# Editing a minibinder against Gp073

The target was Gp073 from Pepyhexavirus.

Target sequence: MTEMKNDTAPKPMTTDLLMAYLYNVIDHHPVDEQFVMIGDEDLIVSMNLKNRKVTFLSDRMLKDGEVAKAPVTTNMLMKYLELATGGIFHAVLNEPVMIGMDELVHAEVIDNRVILQTAHDYLAAQ

Starting binder: MRKYLFTKEFYEKLLEELKELVKENPDLKDLYDDLEELYEEVKDKYDDDDEEKIEEIAEDAKDIIVNKIAKYDKKKFFKYFDVIKQIFKKLENQ

All structures and outcomes here came from computation, and no affinity was measured.

## Asp63→Asn + Ala70→Met

Both edits fell in the binder's third helix. The starting design had no reliable placement on the target, so neither old residue had definable contacts.

The pair favored predicted binding and became the parent, the best design so far. Asn63 hydrogen-bonded to target Asn48 and the Leu49 backbone, while Met70 lay against target Met47 and Lys69. An amide and a longer nonpolar side chain probably helped anchor the helix along this strand.

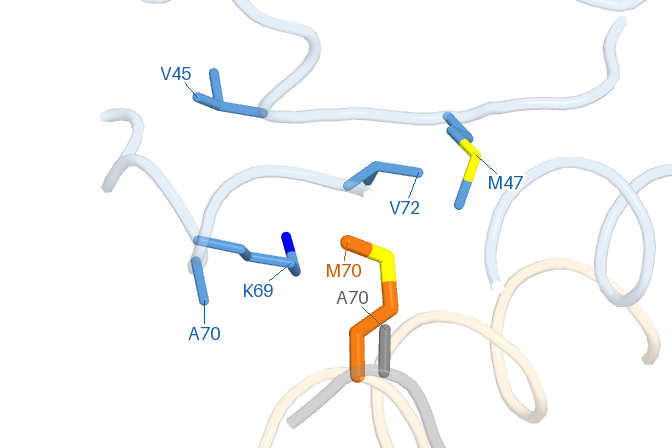
Ala70→Met near target Met47 and Lys69, with the old binder laid onto the new pose (old side chain gray, new orange, target blue). The close-ups each come from a single predicted structure, whose polar contacts are dashed; some don't hold up in repeat predictions, and the text doesn't count them.

## Ile84→Val + Lys85→Ile

In helix 4, Ile84 had no lasting target contact, and Lys85 formed a salt bridge with target Glu82.

This variant brought a large predicted gain, and both edits were kept. Val84 only grazed target Leu83. Ile85 packed against Glu82, and binder Lys89 took over the salt bridge, so the design may have added nonpolar contact without giving up charge pairing.

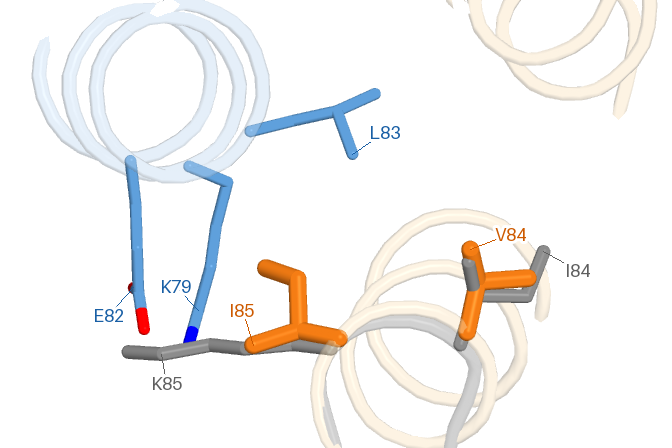
Ile84→Val + Lys85→Ile beside target Lys79, Glu82 and Leu83.

## Lys62→Leu

Lys62, in helix 3, hydrogen-bonded to the backbone of target Leu83, Ala84 and Gly86 and rested on Leu83 and Ile88.

This edit raised predicted affinity and was carried forward. Leu62 nestled among target Leu49, Leu83, Ala84 and Phe89, while binder Leu5, Phe6 and Phe10 reached target Ile88. So greasy a pocket probably suited leucine better than a charge, even a hydrogen-bonded one.

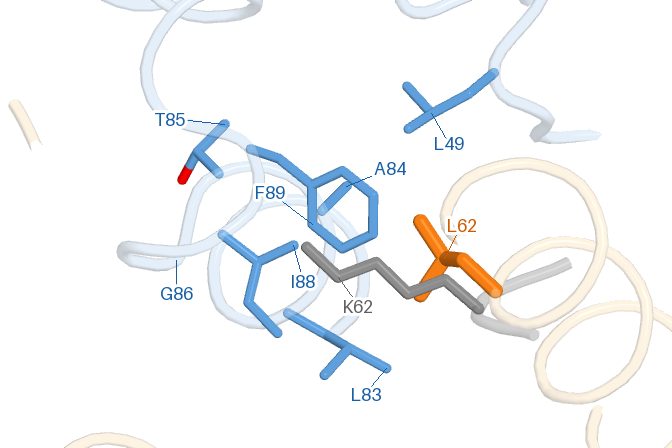
Lys62→Leu among target Leu49, Leu83, Ala84 and Phe89.

## Leu62→Gly + Glu92→Tyr

Leu62 filled that pocket, and Glu92, near the end of helix 4, leaned on target Ile88.

With these edits, the modelled grip was far worse than the parent's. Tyr92 hydrogen-bonded to the backbone of target Gly86 and Gly87, but Gly62 merely brushed Ile88. An emptied pocket was the likely cost, and glycine also tends to loosen helices.

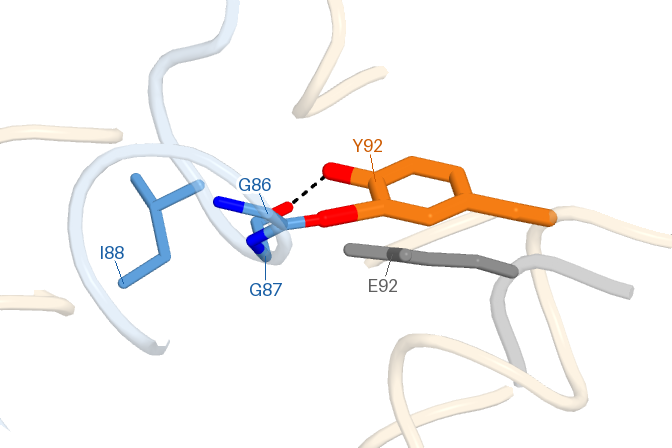
Glu92→Tyr beside target Gly86, Gly87 and Ile88.

## Phe6→Tyr + Glu59→Leu

Phe6, in the binder's opening loop, touched target Ile88. Glu59, in helix 3, lay on target Leu49 and hydrogen-bonded to the Arg52 backbone.

The predicted result was a large loss. Tyr6 still met Ile88, and Leu59 touched Leu49, Arg52 and Ile88 but could not make the hydrogen bond. Binder Leu5 and Phe10 also left Ile88, so either edit may have been responsible.

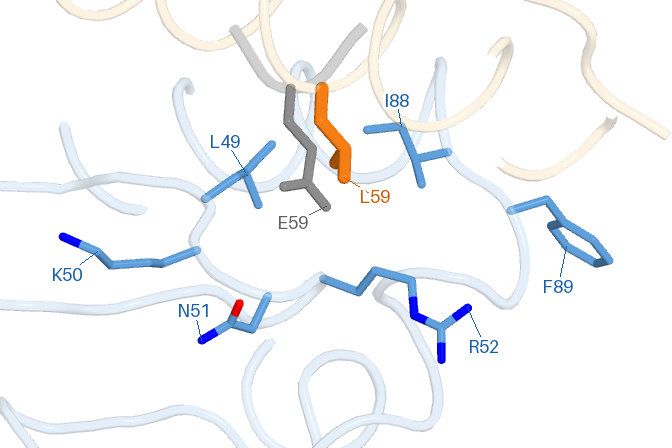
Glu59→Leu near target Leu49, Arg52 and Ile88.

## Asn63→Asp

The parent's Asn63 sat against target Asn48 and hydrogen-bonded to the Leu49 backbone.

Restoring aspartate strongly disfavored predicted binding. Asp63 lost the bond and hardly reached Asn48. The two side chains are nearly the same shape, but only asparagine can donate a hydrogen bond, which suggests that this strand needed a neutral donor.

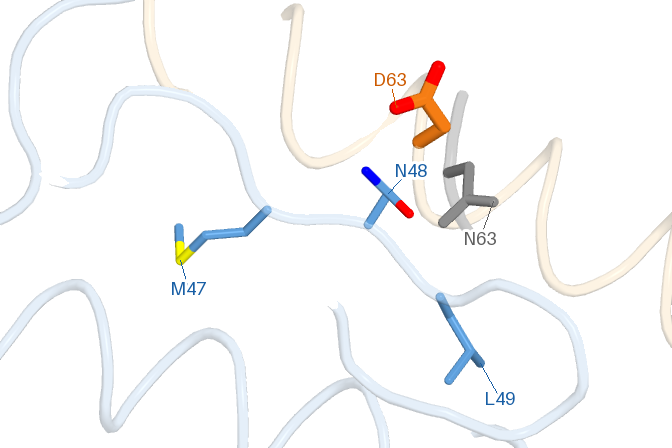
Asn63→Asp beside target Met47, Asn48 and Leu49.

## Asn63→Ser + Glu92→Phe

These edits replaced the strand-binding Asn63 and the Glu92 that rested on target Ile88.

The variant showed a steep drop in predicted affinity. Ser63 held no persistent contact, Phe92 lay on target Gly87, and the salt bridge from binder Lys89 to target Glu82 disappeared. Serine was probably too short to reach the strand, though Phe92 may have contributed.

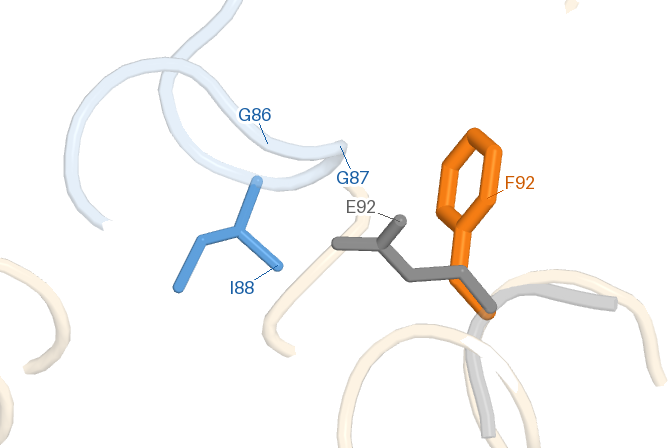
Glu92→Phe near target Gly86, Gly87 and Ile88.

## Lys3→Glu + Phe88→Asp

Lys3, in the opening loop, had no regular partner. Binder Phe88, in helix 4, covered target Leu83 and Ile88.

Together these edits sharply lowered predicted affinity. Glu3 stayed free, and Asp88 only skimmed target Gly86, Gly87 and Ile88. Replacing a broad ring with a small charge on a hydrophobic patch was the likelier cause.

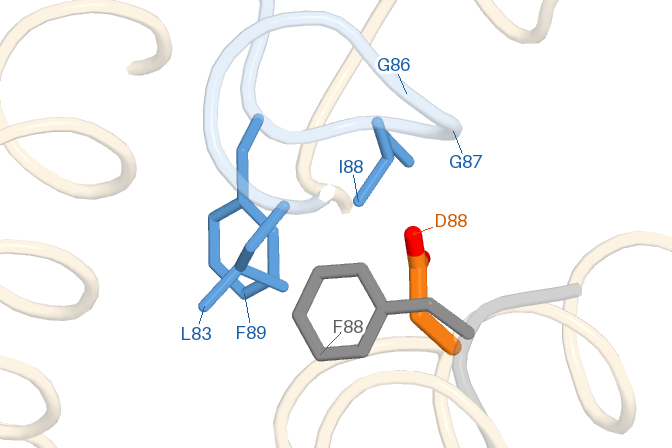
Phe88→Asp near target Leu83, Gly86, Gly87 and Ile88.

## Met1→Ser + Phe78→Leu

Met1 made no stable target contact, while Phe78, in helix 4, spanned target Asn75, Met76 and Lys79.

With this pair, the binder was predicted to hold the target less well. Ser1 remained unengaged, and Leu78 kept Asn75 and Met76 but lost Lys79. Leucine may have covered this helical surface less fully than a ring.

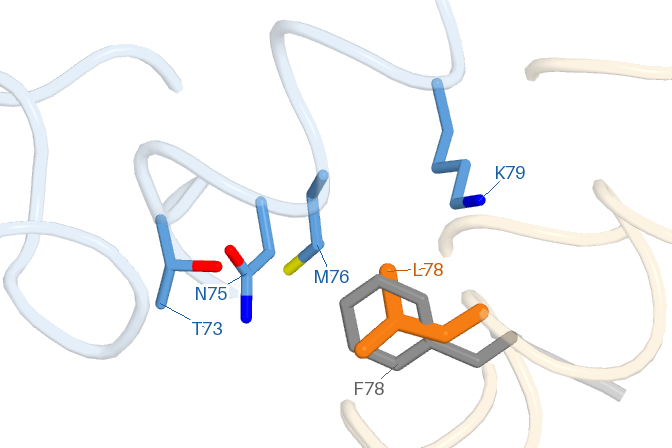
Phe78→Leu beside target Asn75, Met76 and Lys79.

## Phe6→Leu + Glu59→Arg

Phe6 rested on target Ile88, and Glu59 bonded to the backbone of target Arg52.

Computed binding fell far below the parent's. No dependable pose emerged, leaving no contacts to interpret. Arginine might have been repelled by target Lys50 and Arg52, but its effect could not be separated from that of Leu6.

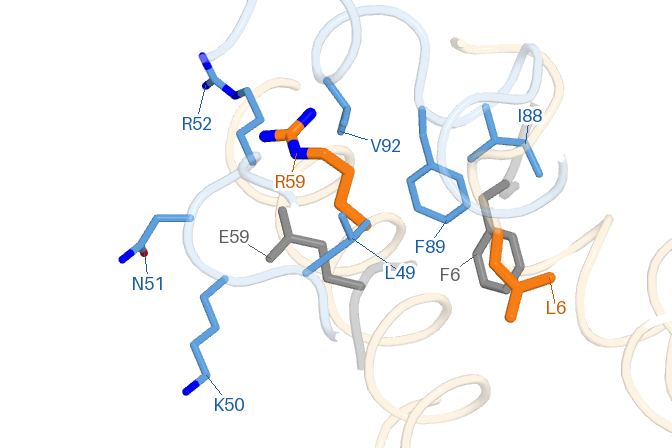
Phe6→Leu + Glu59→Arg laid onto the parent's pose, near target Leu49, Lys50, Arg52 and Ile88.

## Glu55→Leu + Phe78→Leu

Glu55, in helix 3, formed a salt bridge with target Arg52, and Phe78 lay across target Asn75, Met76 and Lys79.

The combination disfavored predicted binding. Leu55 touched Arg52 without the charge pairing, a plausible cost. Leu78 kept all the ring's partners this time, so any penalty it carried was not simply a matter of losing Lys79.

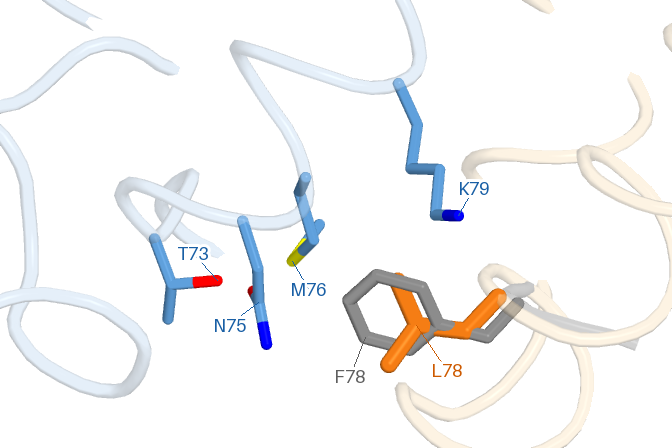
Phe78→Leu against target Thr73, Asn75, Met76 and Lys79.

## Phe10→Glu + Asp82→Glu

Phe10, in helix 1, packed against target Ile88. Binder Asp82, in helix 4, paired with target Lys79.

This variant lost predicted affinity. Glu10 scarcely met Ile88. The binder's new Glu82 kept the salt bridge but came close to the target's own Glu82. Both lost packing and like-charge repulsion could have mattered.

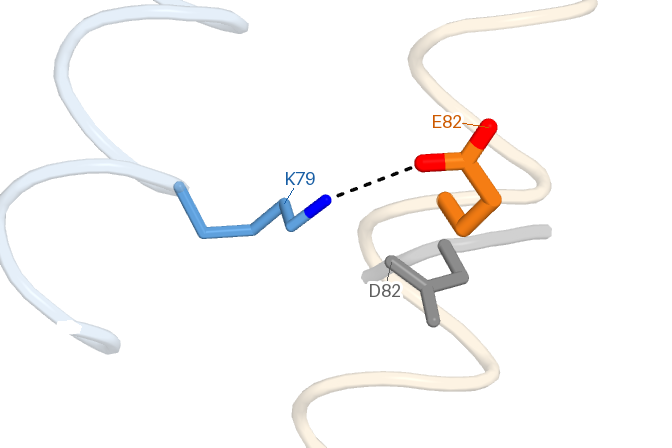
Asp82→Glu beside target Lys79.

## Leu62→Lys + Asn63→Glu

Leu62 occupied the target's hydrophobic pocket, and Asn63 bonded to the backbone of target Leu49.

These edits cut predicted affinity heavily, and the binder had no trustworthy placement. That fitted the earlier single edits, in which lysine trailed leucine at 62 and an acid fared poorly at 63.

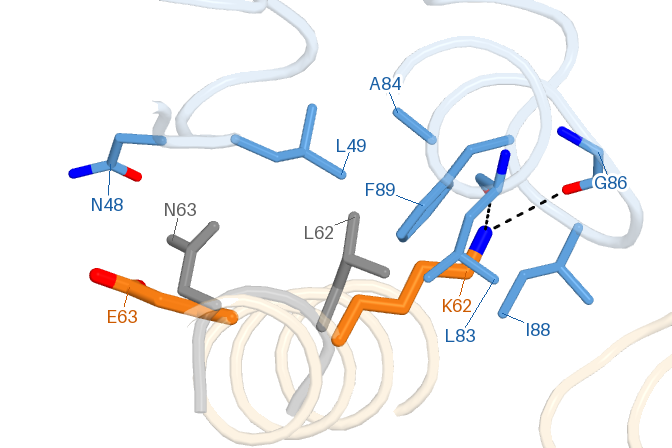
Leu62→Lys + Asn63→Glu near target Asn48, Leu49, Leu83 and Phe89.

## Lys3→Met + Phe81→Tyr

Lys3 had no settled contact. Phe81, in helix 4, sat against target Lys79, Tyr80 and Leu83.

With both changes, the predicted hold was much weaker. Met3 reached target Phe89 and His90, and Tyr81 hydrogen-bonded to the Lys79 backbone but lost Tyr80. Binder Asp82 also lost its salt bridge. Accommodating the hydroxyl may have shifted the helix, although Met3 could not be ruled out.

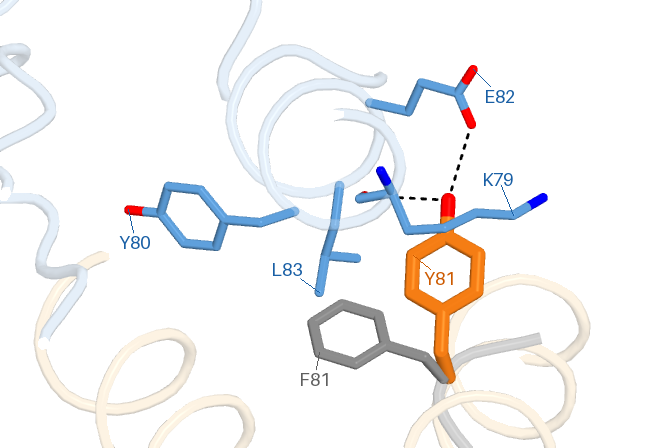
Phe81→Tyr among target Lys79, Tyr80, Glu82 and Leu83.

## Phe78→Tyr + Phe81→Gly

Between them, these helix 4 rings covered target Asn75, Met76, Lys79, Tyr80 and Leu83.

The computed outcome was a large loss. Tyr78 gained a hydrogen bond to target Thr73 but left Lys79, and Gly81 made only glancing contact with Lys79 and Leu83. The new bond probably could not offset removing a central side chain.

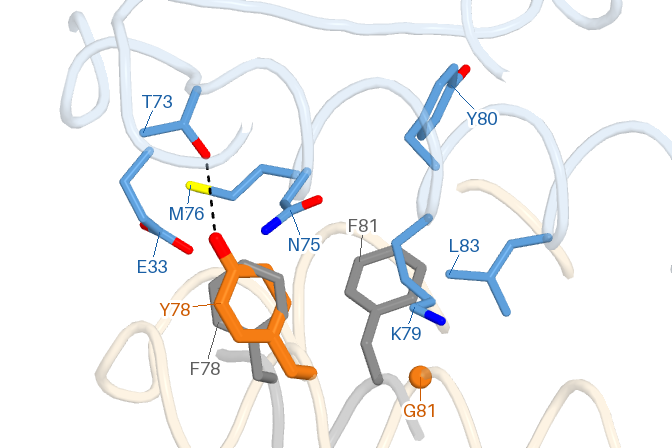
Phe78→Tyr + Phe81→Gly near target Thr73, Met76, Lys79 and Leu83.

## Tyr4→Asn + Lys74→Arg

Tyr4, in the opening loop, lacked a consistent partner, and Lys74, in helix 4, just brushed target Thr73 and Met76.

The pair favored predicted binding and became the new parent. Asn4 grazed target Ile88, Arg74 settled on Met76, and binder Glu92 added contact with target Gly87. Arginine's broad, flat tip may have packed better, but neither edit was tested alone.

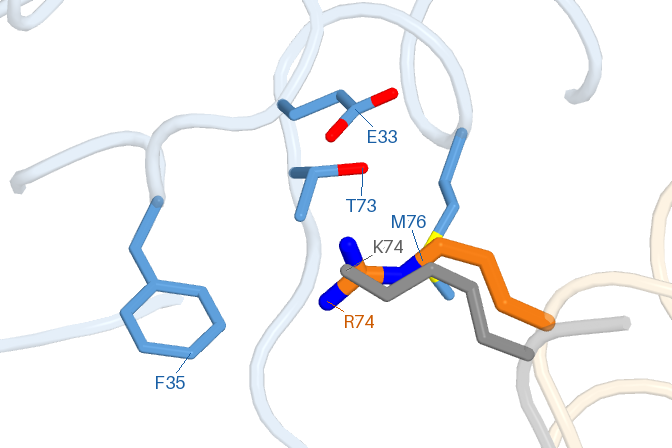
Lys74→Arg near target Glu33, Phe35, Thr73 and Met76.

## Arg2→Met + Ile85→Arg

Arg2, in the opening loop, lightly touched target Gly87. Ile85 packed against target Lys79, Glu82 and Leu83.

This variant gave a large predicted loss. Met2 skimmed target His90, while Arg85 hardly met Glu82 or Leu83 and formed no salt bridge. As the earlier replacement of lysine suggested, this position seemed to prefer nonpolar packing despite the nearby acid.

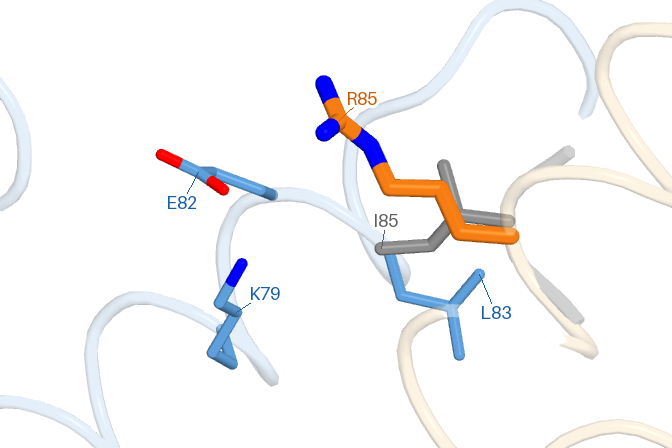
Ile85→Arg beside target Lys79, Glu82 and Leu83.

## Leu5→Met + Phe81→Met + Val84→Met

Leu5, in the opening loop, grazed target Ile88. In helix 4, Phe81 lay on target Lys79, Tyr80 and Leu83, and Val84 on Leu83.

The methionines raised predicted affinity and were kept. Met81 retained the ring's partners, while Met5 and Met84 only brushed Ile88 and Leu83. Flexible side chains may have fitted more easily, but the contacts did not explain the gain.

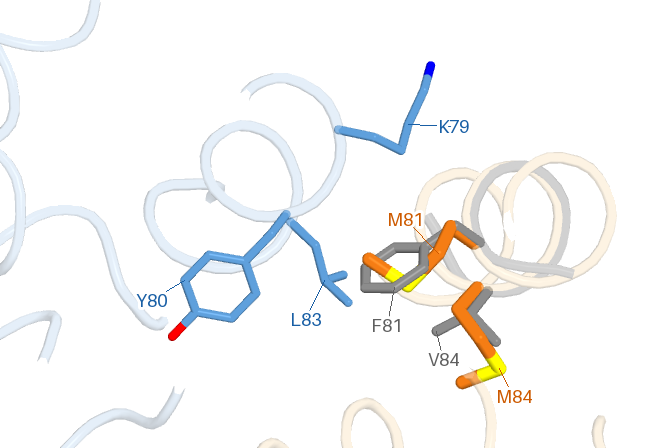
Phe81→Met + Val84→Met near target Lys79, Tyr80 and Leu83.

## The best design and what Gp073 wants

That last variant was the best overall, with a confidently modelled interface and predicted binding far better than the start's.

Final binder: MRKNMFTKEFYEKLLEELKELVKENPDLKDLYDDLEELYEEVKDKYDDDDEEKIEEIAEDALNIIVNKIMKYDRKKFFKYMDVMIQIFKKLENQ

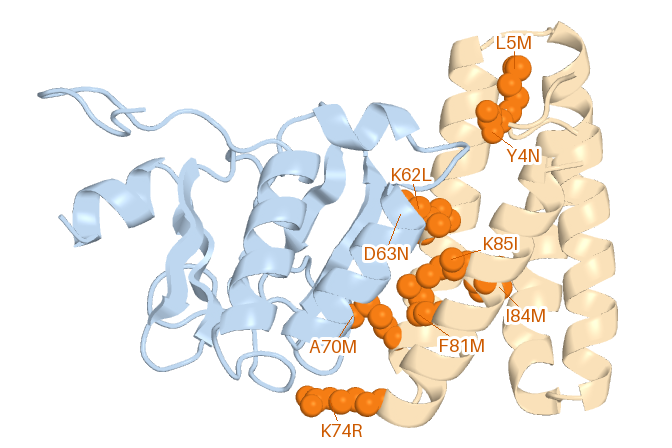
The final complex, with the target pale blue, the binder pale orange and side chains changed from the start as orange spheres.

The predictions favored an interface carried by binder helices 3 and 4. The clearest preferences, each isolated by a single edit, were leucine at 62 for the pocket of target Leu49, Leu83, Ala84 and Phe89, and asparagine at 63 for the Leu49 backbone.

Evidence elsewhere came from combined edits. It favored nonpolar side chains on target Met47 (Met70), along the target helix from Asn75 to Leu83 (Phe78, Met81, Ile85, Phe88) and around target Ile88 (Phe6, Phe10). Arg74 added packing on target Met76. Acids suited the rim, with Glu55 and Glu59 at target Arg52 and Asp82 at target Lys79.

The predictions argued against charges at binder positions 10, 62, 63, 85 and 88, glycine at 62 or 81, and leucine at 78. Every variant that introduced a tyrosine also lost predicted affinity, even when it added a hydrogen bond.